The target is a bacterial BAG domain-containing protein (its residues appear without a chain prefix): MFINLGNSMSKMNNNGESGNSELKKEYEAYKMLQDWVKTVPKTIKELEKNEETDKLIKYKKQVKLVLQKLEDIKFALENED

The starting antibody Fv, with heavy (HC) and light (LC) chains each numbered sequentially: VH: QVQLQHSGGGLEQPGGSLRISCAASGFTYDLYWSSWVRQAPGKGLQWVSTIDPFGDEIHYADSVRGRFTVSRDTSKNMVYLQMNSLRVEDTALYYCVKTQGRTEFWGQGTLVTVSS VL: DIQMTQSPATLSVSPGETVTLSCRASQSVSGKVAWYRHKAGQAPMILVSGGGKRASGAPARFSGSGYGTEFTLTITSLQSEDFAVYYCLQTDTYPRTFGQGTKVEVK

Predicted complex (target, then binder):
Amino acid sequence: MFINLGNSMSKMNNNGESGNSELKKEYEAYKMLQDWVKTVPKTIKELEKNEETDKLIKYKKQVKLVLQKLEDIKFALENED
Amino acid sequence: QVQLQHSGGGLEQPGGSLRISCAASGFTYDLYWSSWVRQAPGKGLQWVSTIDPFGDEIHYADSVRGRFTVSRDTSKNMVYLQMNSLRVEDTALYYCVKTQGRTEFWGQGTLVTVSS
Amino acid sequence: DIQMTQSPATLSVSPGETVTLSCRASQSVSGKVAWYRHKAGQAPMILVSGGGKRASGAPARFSGSGYGTEFTLTITSLQSEDFAVYYCLQTDTYPRTFGQGTKVEVK
């Protein structure tokens, strides 16, 4: 359900000294987060059905952060030509 | 490809009501901030309303607050603008706008005309 | 409400020129100004996002700059599709507010 966004992307401070390796890591992170986002509609329905209001609020905040991170990665990949 | 299709525009009298709609296609789940932006004839762009991806945070321009209601149906990838107590100054081309980060999509607009 | 004032109102230029458009906010909006190109008969196109960075899909000849109350859009090597009306939008505070527009027209 929840994903640790900070740990999954926090070690991107490598300066990109190995361009192909860094580009591959960014692409893999992008794919992982895209796959996680595909689960969001089902998870929201489950939380609503079970009336888990506090978890739902927290989960929605995380979804917004993941969406922002996806856009940051997408922009980086588009500009790495 | 994400595409935004408008429906529901037309002619109405002052004091009347109209609902305009925005259908999104090209993704499975619409997780975008959705806004309505309008342009009156011969005028610039005016922001009207914004609704977050889940329908929890909603904002309106002062000129429409209390008269217009934005809503969304996530199961249908639809966003609606219910316009009540219409005024002549609401006459405009209404754009549906979807935004996430640096990515933004615009529909081609639907014309709403309010005249007696 | 935050007022956004654009200048000049109209700019007459030739293709290939570099132009700079200005937008002033009535109070600080930090760096949260977006820029749009609006050609007649088409939907507006975002050029610079509300975070001040070039929008996805925007041509590289467009760049935004500014912080606080003073913002600029620079268009290098103006193309034929760039003769249009340009709007700034502050995205710091609700209600979101556009400037009144700058018309860029062929000389």

Nothing here is measured in a lab: the structures are computed, and each effect is judged from a model's assessment of the interface.

What does HC Y29D/F54Y, in CDR-H1 and CDR-H2, do to the starting design?

Prediction: The candidate is far less likely to bind, by the model. Originally HC Tyr29 rests on Pro41, and HC Phe54 nestles among Ile44, Lys60, Val63 and Lys64. Afterwards the binder cannot be placed reliably. Both mutations add polarity at largely nonpolar contacts, so either could be responsible. The starting design remains the current lead.

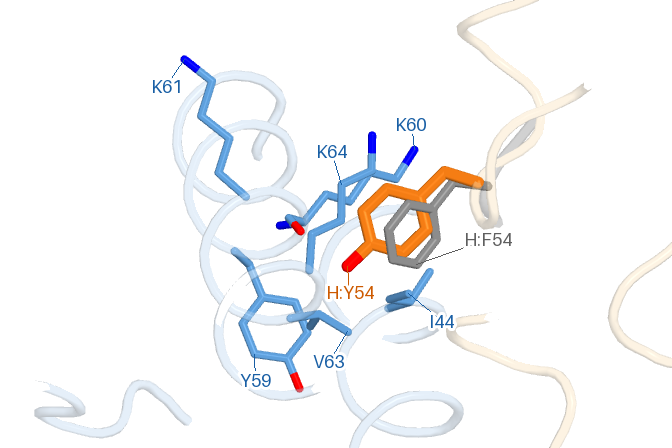
HC F54Y overlaid on the earlier pose near Ile44, Lys60, Val63 and Lys64, with the old side chain gray, the new one orange and target residues blue. Each close-up shows one of several predicted models, with close polar atoms joined by dashes; only those that persist from model to model count as bonds in the text.

How does HC L31V/T103Y, in CDR-H1 and CDR-H3, fare?

Prediction: The modelled interaction gets much weaker. HC Val31 still meets Leu67, as the leucine does. HC Tyr103 trades threonine's hydrogen bond with Glu71 for one with Glu78 and lies against Glu71 and Lys74. These plausible contacts do not explain the drop.

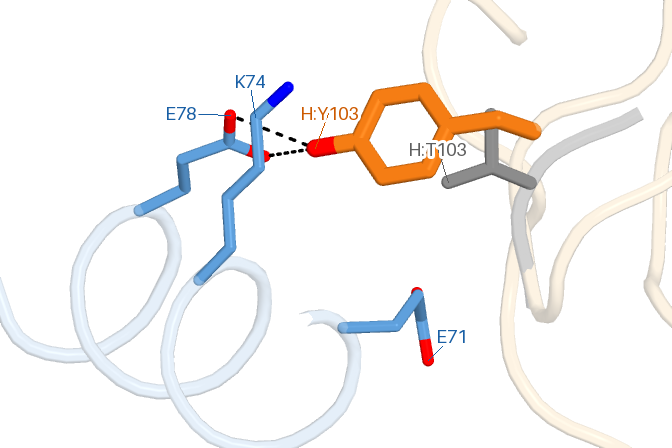
HC T103Y beside Glu71, Lys74 and Glu78.

What happens with HC Y29K alone?

Prediction: It is disfavored by the calculation. Lysine only grazes Pro41, where tyrosine sits against it, although HC Trp33 gains contact with Lys64. A flexible, charged chain probably covers proline less well than a flat ring.

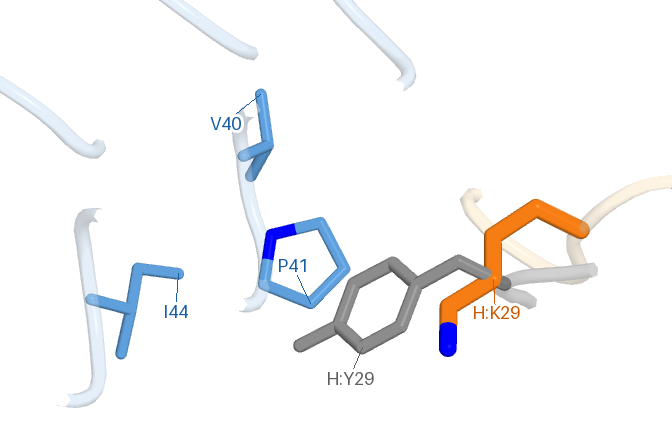
HC Y29K near Val40, Pro41 and Ile44.

What about HC Y29F/G101N, in CDR-H1 and CDR-H3?

Prediction: By the model, this candidate is less likely to bind. HC Phe29 keeps the Pro41 contact without the hydroxyl. Where HC Gly101 skims Gln68 and Glu71, asparagine presses on Glu71 and hydrogen-bonds to Asp72. Losing glycine's flexibility may outweigh that bond, but neither mutation is tested alone.

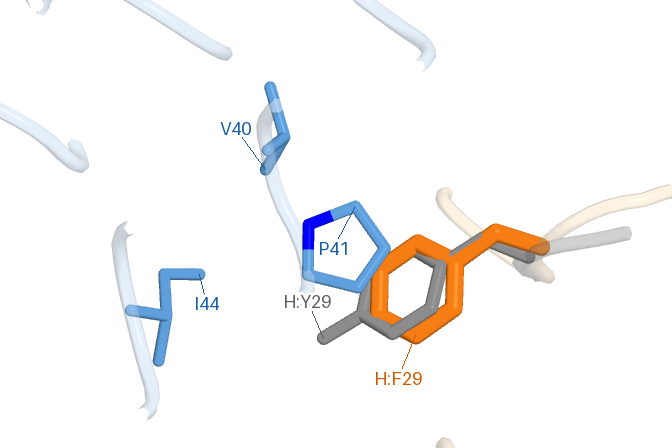
HC Y29F with Val40, Pro41 and Ile44.

What follows from LC R54V/S56R, both in CDR-L2?

Prediction: The modelled interaction is about unchanged, and the current lead stays. LC Val54 loses arginine's hydrogen bond to Asn79 and only brushes Phe75. LC Arg56 replaces serine's hydrogen bond to Glu78 with a salt bridge, but also lies against the similarly charged Lys74. Gains and losses may cancel.

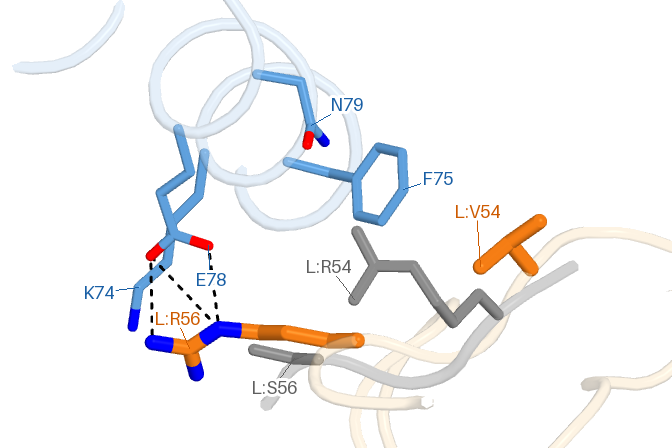
LC R54V/S56R near Lys74, Phe75, Glu78 and Asn79.

How does HC Y29H/T103P compare?

Prediction: The calculation rates it about level, so it is not kept. The contact at HC position 29 moves from Pro41 to Val37. HC Pro103 touches Glu71 but cannot donate threonine's hydrogen bond. Either that bond is dispensable here or the new contacts compensate.

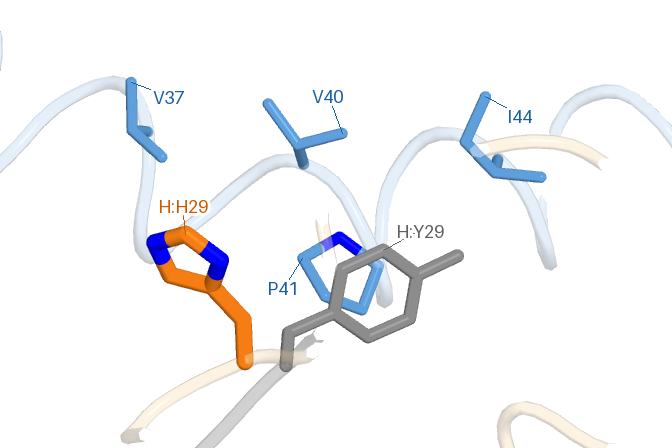
HC Y29H among Val37, Val40, Pro41 and Ile44.

What is the effect of HC D52N/LC R54K, in CDR-H2 and CDR-L2?

Prediction: The calculation strongly disfavors it. In the current lead, HC Asp52 forms a salt bridge with Lys64, and LC Arg54 hydrogen-bonds to Asn79. The candidate has no dependable binding arrangement. Neutralizing the partner of Lys64 is a plausible cause, though the shorter LC lysine may contribute.

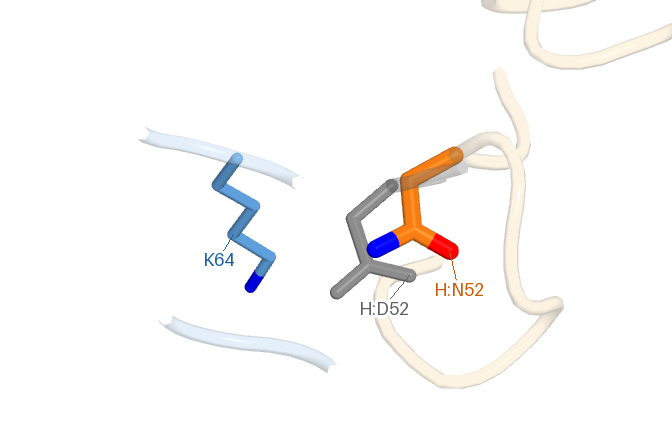
HC D52N beside Lys64.

And HC L31Q/D56E, in CDR-H1 and CDR-H2?

Prediction: Binding becomes far less likely, by the model. Beforehand HC Leu31 lies against Leu67 and HC Asp56 pairs with Lys60; afterwards the complex is too uncertain to read. Glutamine makes a hydrophobic contact polar, while glutamate keeps the charge but extends its reach. Either could spoil the fit.

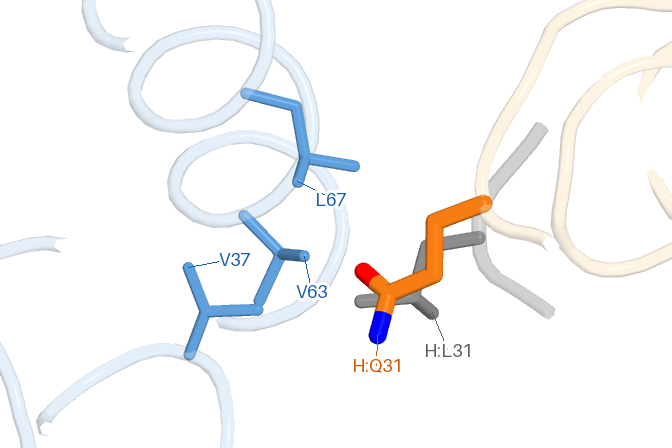
HC L31Q near Val37, Val63 and Leu67.

What does HC Y29F/LC S56G do?

Prediction: The modelled interaction gets stronger, and this becomes the current lead. HC Phe29 stays on Pro41. LC Gly56 gives up the hydrogen bond to Glu78 and only skims Phe75 and Glu80, while HC Arg102 gains a salt bridge with Asp81. Glycine may let the neighboring loops settle differently, but the credit belongs to the pair.

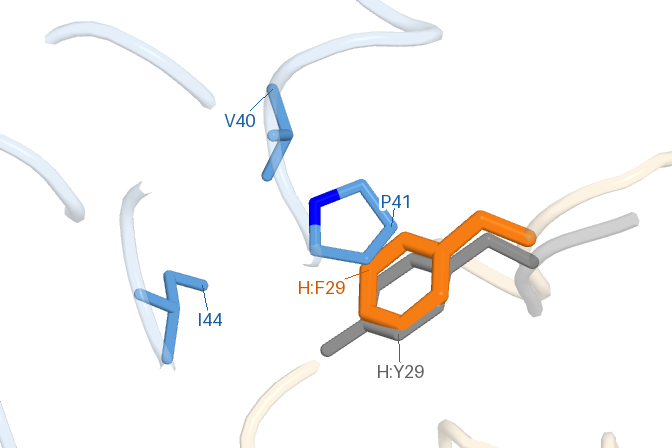
HC Y29F alongside Val40, Pro41 and Ile44.

How does the model respond to HC L31K/LC R54K?

Prediction: The modelled interaction gets far weaker. The binder adopts a different pose, with HC Lys31 against the target's Tyr27 instead of Leu67. LC Arg54 only grazes Glu80 in the current lead, and its replacement finds no lasting partner. A charge facing hydrophobic Leu67 seems the likelier problem, though it is not isolated.

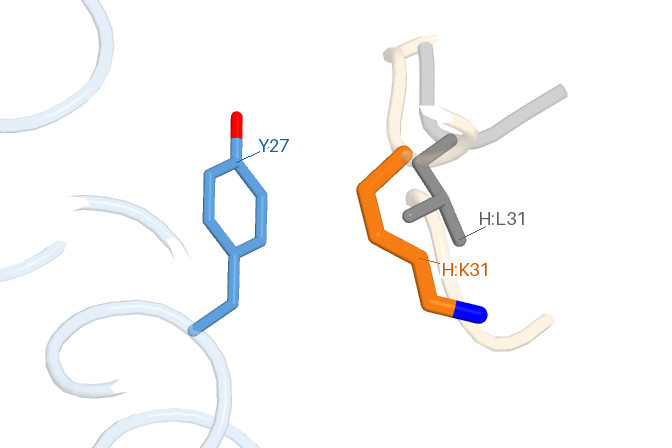
HC L31K near the target's Tyr27, with the old binder overlaid on the new pose.

What comes of HC R102K, in CDR-H3?

Prediction: It is heavily disfavored by the calculation. HC Arg102 lies on Phe75, salt-bridges to Asp81, and hydrogen-bonds to the backbone of Glu80 and, through its own backbone, to Glu71. Lysine retains only the Phe75 contact. HC Thr103 also loses a hydrogen bond to Lys74, while HC Tyr32 gains one to Glu71. Charge alone appears insufficient: arginine's flat guanidinium group can bond in ways lysine's amine cannot.

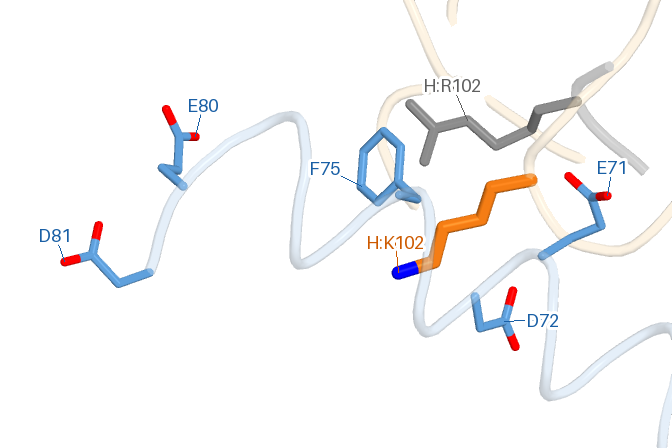
HC R102K with Glu71, Asp72, Phe75, Glu80 and Asp81.

What about LC G56L, in CDR-L2?

Prediction: The model finds this candidate less likely to bind. Leucine sits against Phe75, which glycine hardly reaches, so the added contact does not explain the result. The loop may benefit from glycine's small size or backbone freedom.

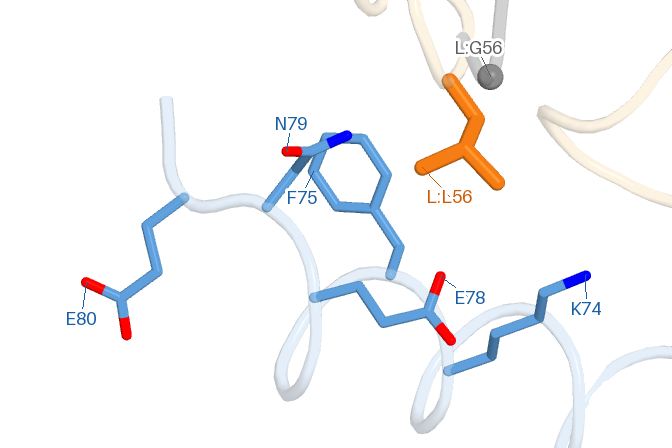
LC G56L near Lys74, Phe75, Glu78, Asn79 and Glu80.

How does HC Q100N, in CDR-H3, fare?

Prediction: It is favored by the calculation and becomes the current lead. Glutamine only brushes Leu67, Gln68 and Glu71, whereas asparagine fits against Leu67 and Glu71. HC Trp33 now meets Gln68, and HC Arg102 rests on Glu71 and switches its salt bridge from Asp81 to Asp72. The hydrogen bonds from the HC Arg102 backbone to Glu71 and from HC Thr103 to Lys74 disappear. The shorter amide probably lets the loop sit more snugly on the helix.

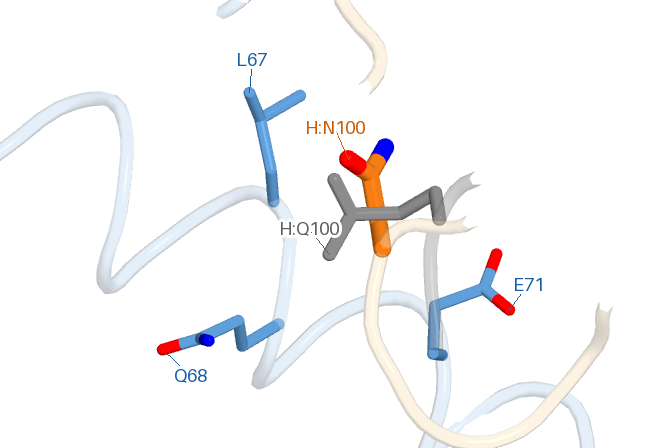
HC Q100N beside Leu67, Gln68 and Glu71.

What happens with HC P53K, in CDR-H2?

Prediction: The candidate is much less likely to bind, by the model. HC Pro53 makes only glancing contact with Lys64 and Leu67, yet with lysine no trustworthy complex emerges. Proline may shape the loop that presents HC Asp52 and HC Phe54, and a positive charge near Lys64 may be repelled.

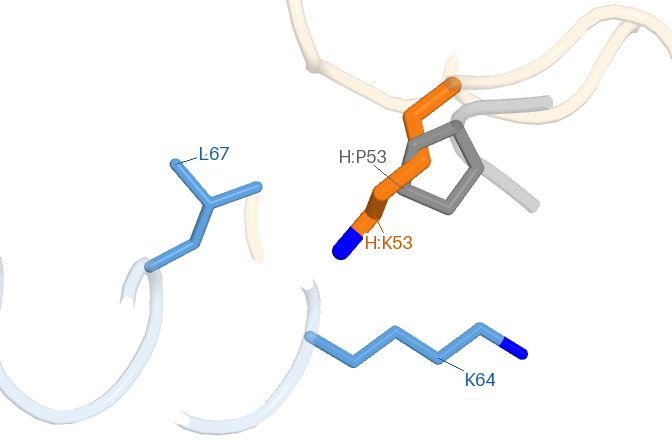
HC P53K near Lys64 and Leu67.

What is the effect of HC N100I?

Prediction: The modelled interaction gets weaker. Isoleucine keeps the Leu67 and Glu71 contacts and adds the target's Met1, and HC Arg102 regains Asp81. However, HC Leu31 leaves Val40, HC Trp33 leaves Gln68, and HC Arg102 no longer rests on Glu71. A branched, nonpolar side chain seems to disturb its neighbors' fit.

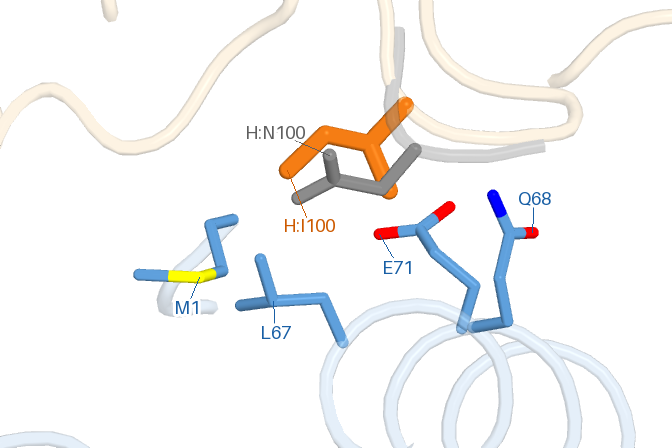
HC N100I with the target's Met1, Leu67, Gln68 and Glu71.

How does HC F29Q/T103H compare?

Prediction: The pair is more likely to bind, by the model, and is kept. HC Phe29 lies against Lys38 and Pro41; glutamine instead meets Val37 and hydrogen-bonds to its backbone. HC His103 preserves threonine's backbone and side-chain hydrogen bonds to Glu71, adds one to Glu78, and nestles among Glu71, Lys74, Phe75 and Glu78. HC Pro53 also settles on Leu67. Both new residues combine hydrogen bonding with close fit, so either or both may help.

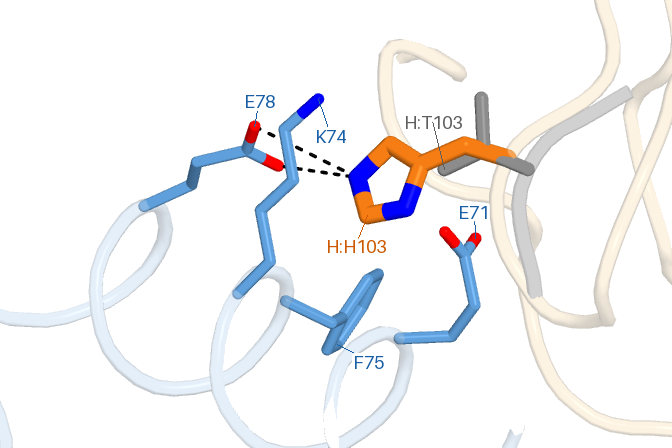
HC T103H among Glu71, Lys74, Phe75 and Glu78.

The best design overall carries HC Y29Q/Q100N/T103H and LC S56G, and by the model it is far more likely to bind than the start: VH: QVQLQHSGGGLEQPGGSLRISCAASGFTQDLYWSSWVRQAPGKGLQWVSTIDPFGDEIHYADSVRGRFTVSRDTSKNMVYLQMNSLRVEDTALYYCVKTNGRHEFWGQGTLVTVSS VL: DIQMTQSPATLSVSPGETVTLSCRASQSVSGKVAWYRHKAGQAPMILVSGGGKRAGGAPARFSGSGYGTEFTLTITSLQSEDFAVYYCLQTDTYPRTFGQGTKVEVK

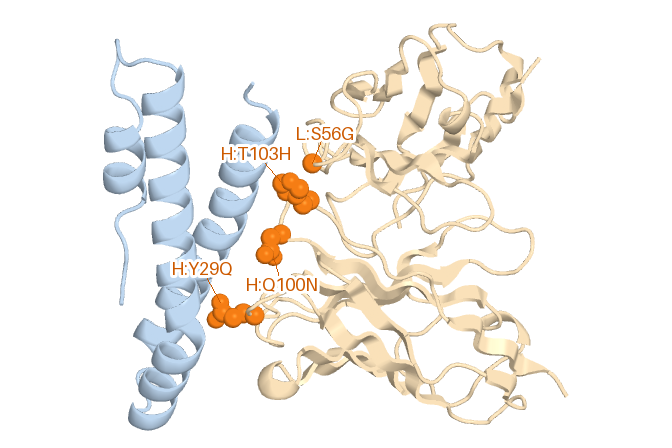
The whole final complex, with the target pale blue, the binder pale orange and side chains that differ from the start as orange spheres.

The predictions favor a binder that matches three zones of this helical surface. Around Lys60 and Lys64, they favor keeping the acidic HC Asp56 and HC Asp52, with rigid HC Pro53 and aromatic HC Phe54, which reaches Ile44 and Val63. Around Leu67, they favor hydrophobic HC Leu31 and compact, polar HC Asn100, with HC Trp33 against Lys64 and Gln68. Along the largely acidic stretch from Glu71 to Asn79, they favor HC Arg102, HC His103 and LC Arg54, which offer polar bonds while lying against Phe75, with little bulk at LC position 56. HC position 29 is more permissive, accepting a ring or glutamine.

Single mutations argue against lysine at HC positions 29, 53 and 102, isoleucine at HC position 100, and leucine at LC position 56. Replacing HC Leu31, HC Asp52, HC Phe54 or HC Asp56 also looks risky, though that evidence comes only from paired mutations. Avoid assuming that a conserved charge or an extra contact is enough: the predictions favor side chains whose shape also suits the surrounding loop.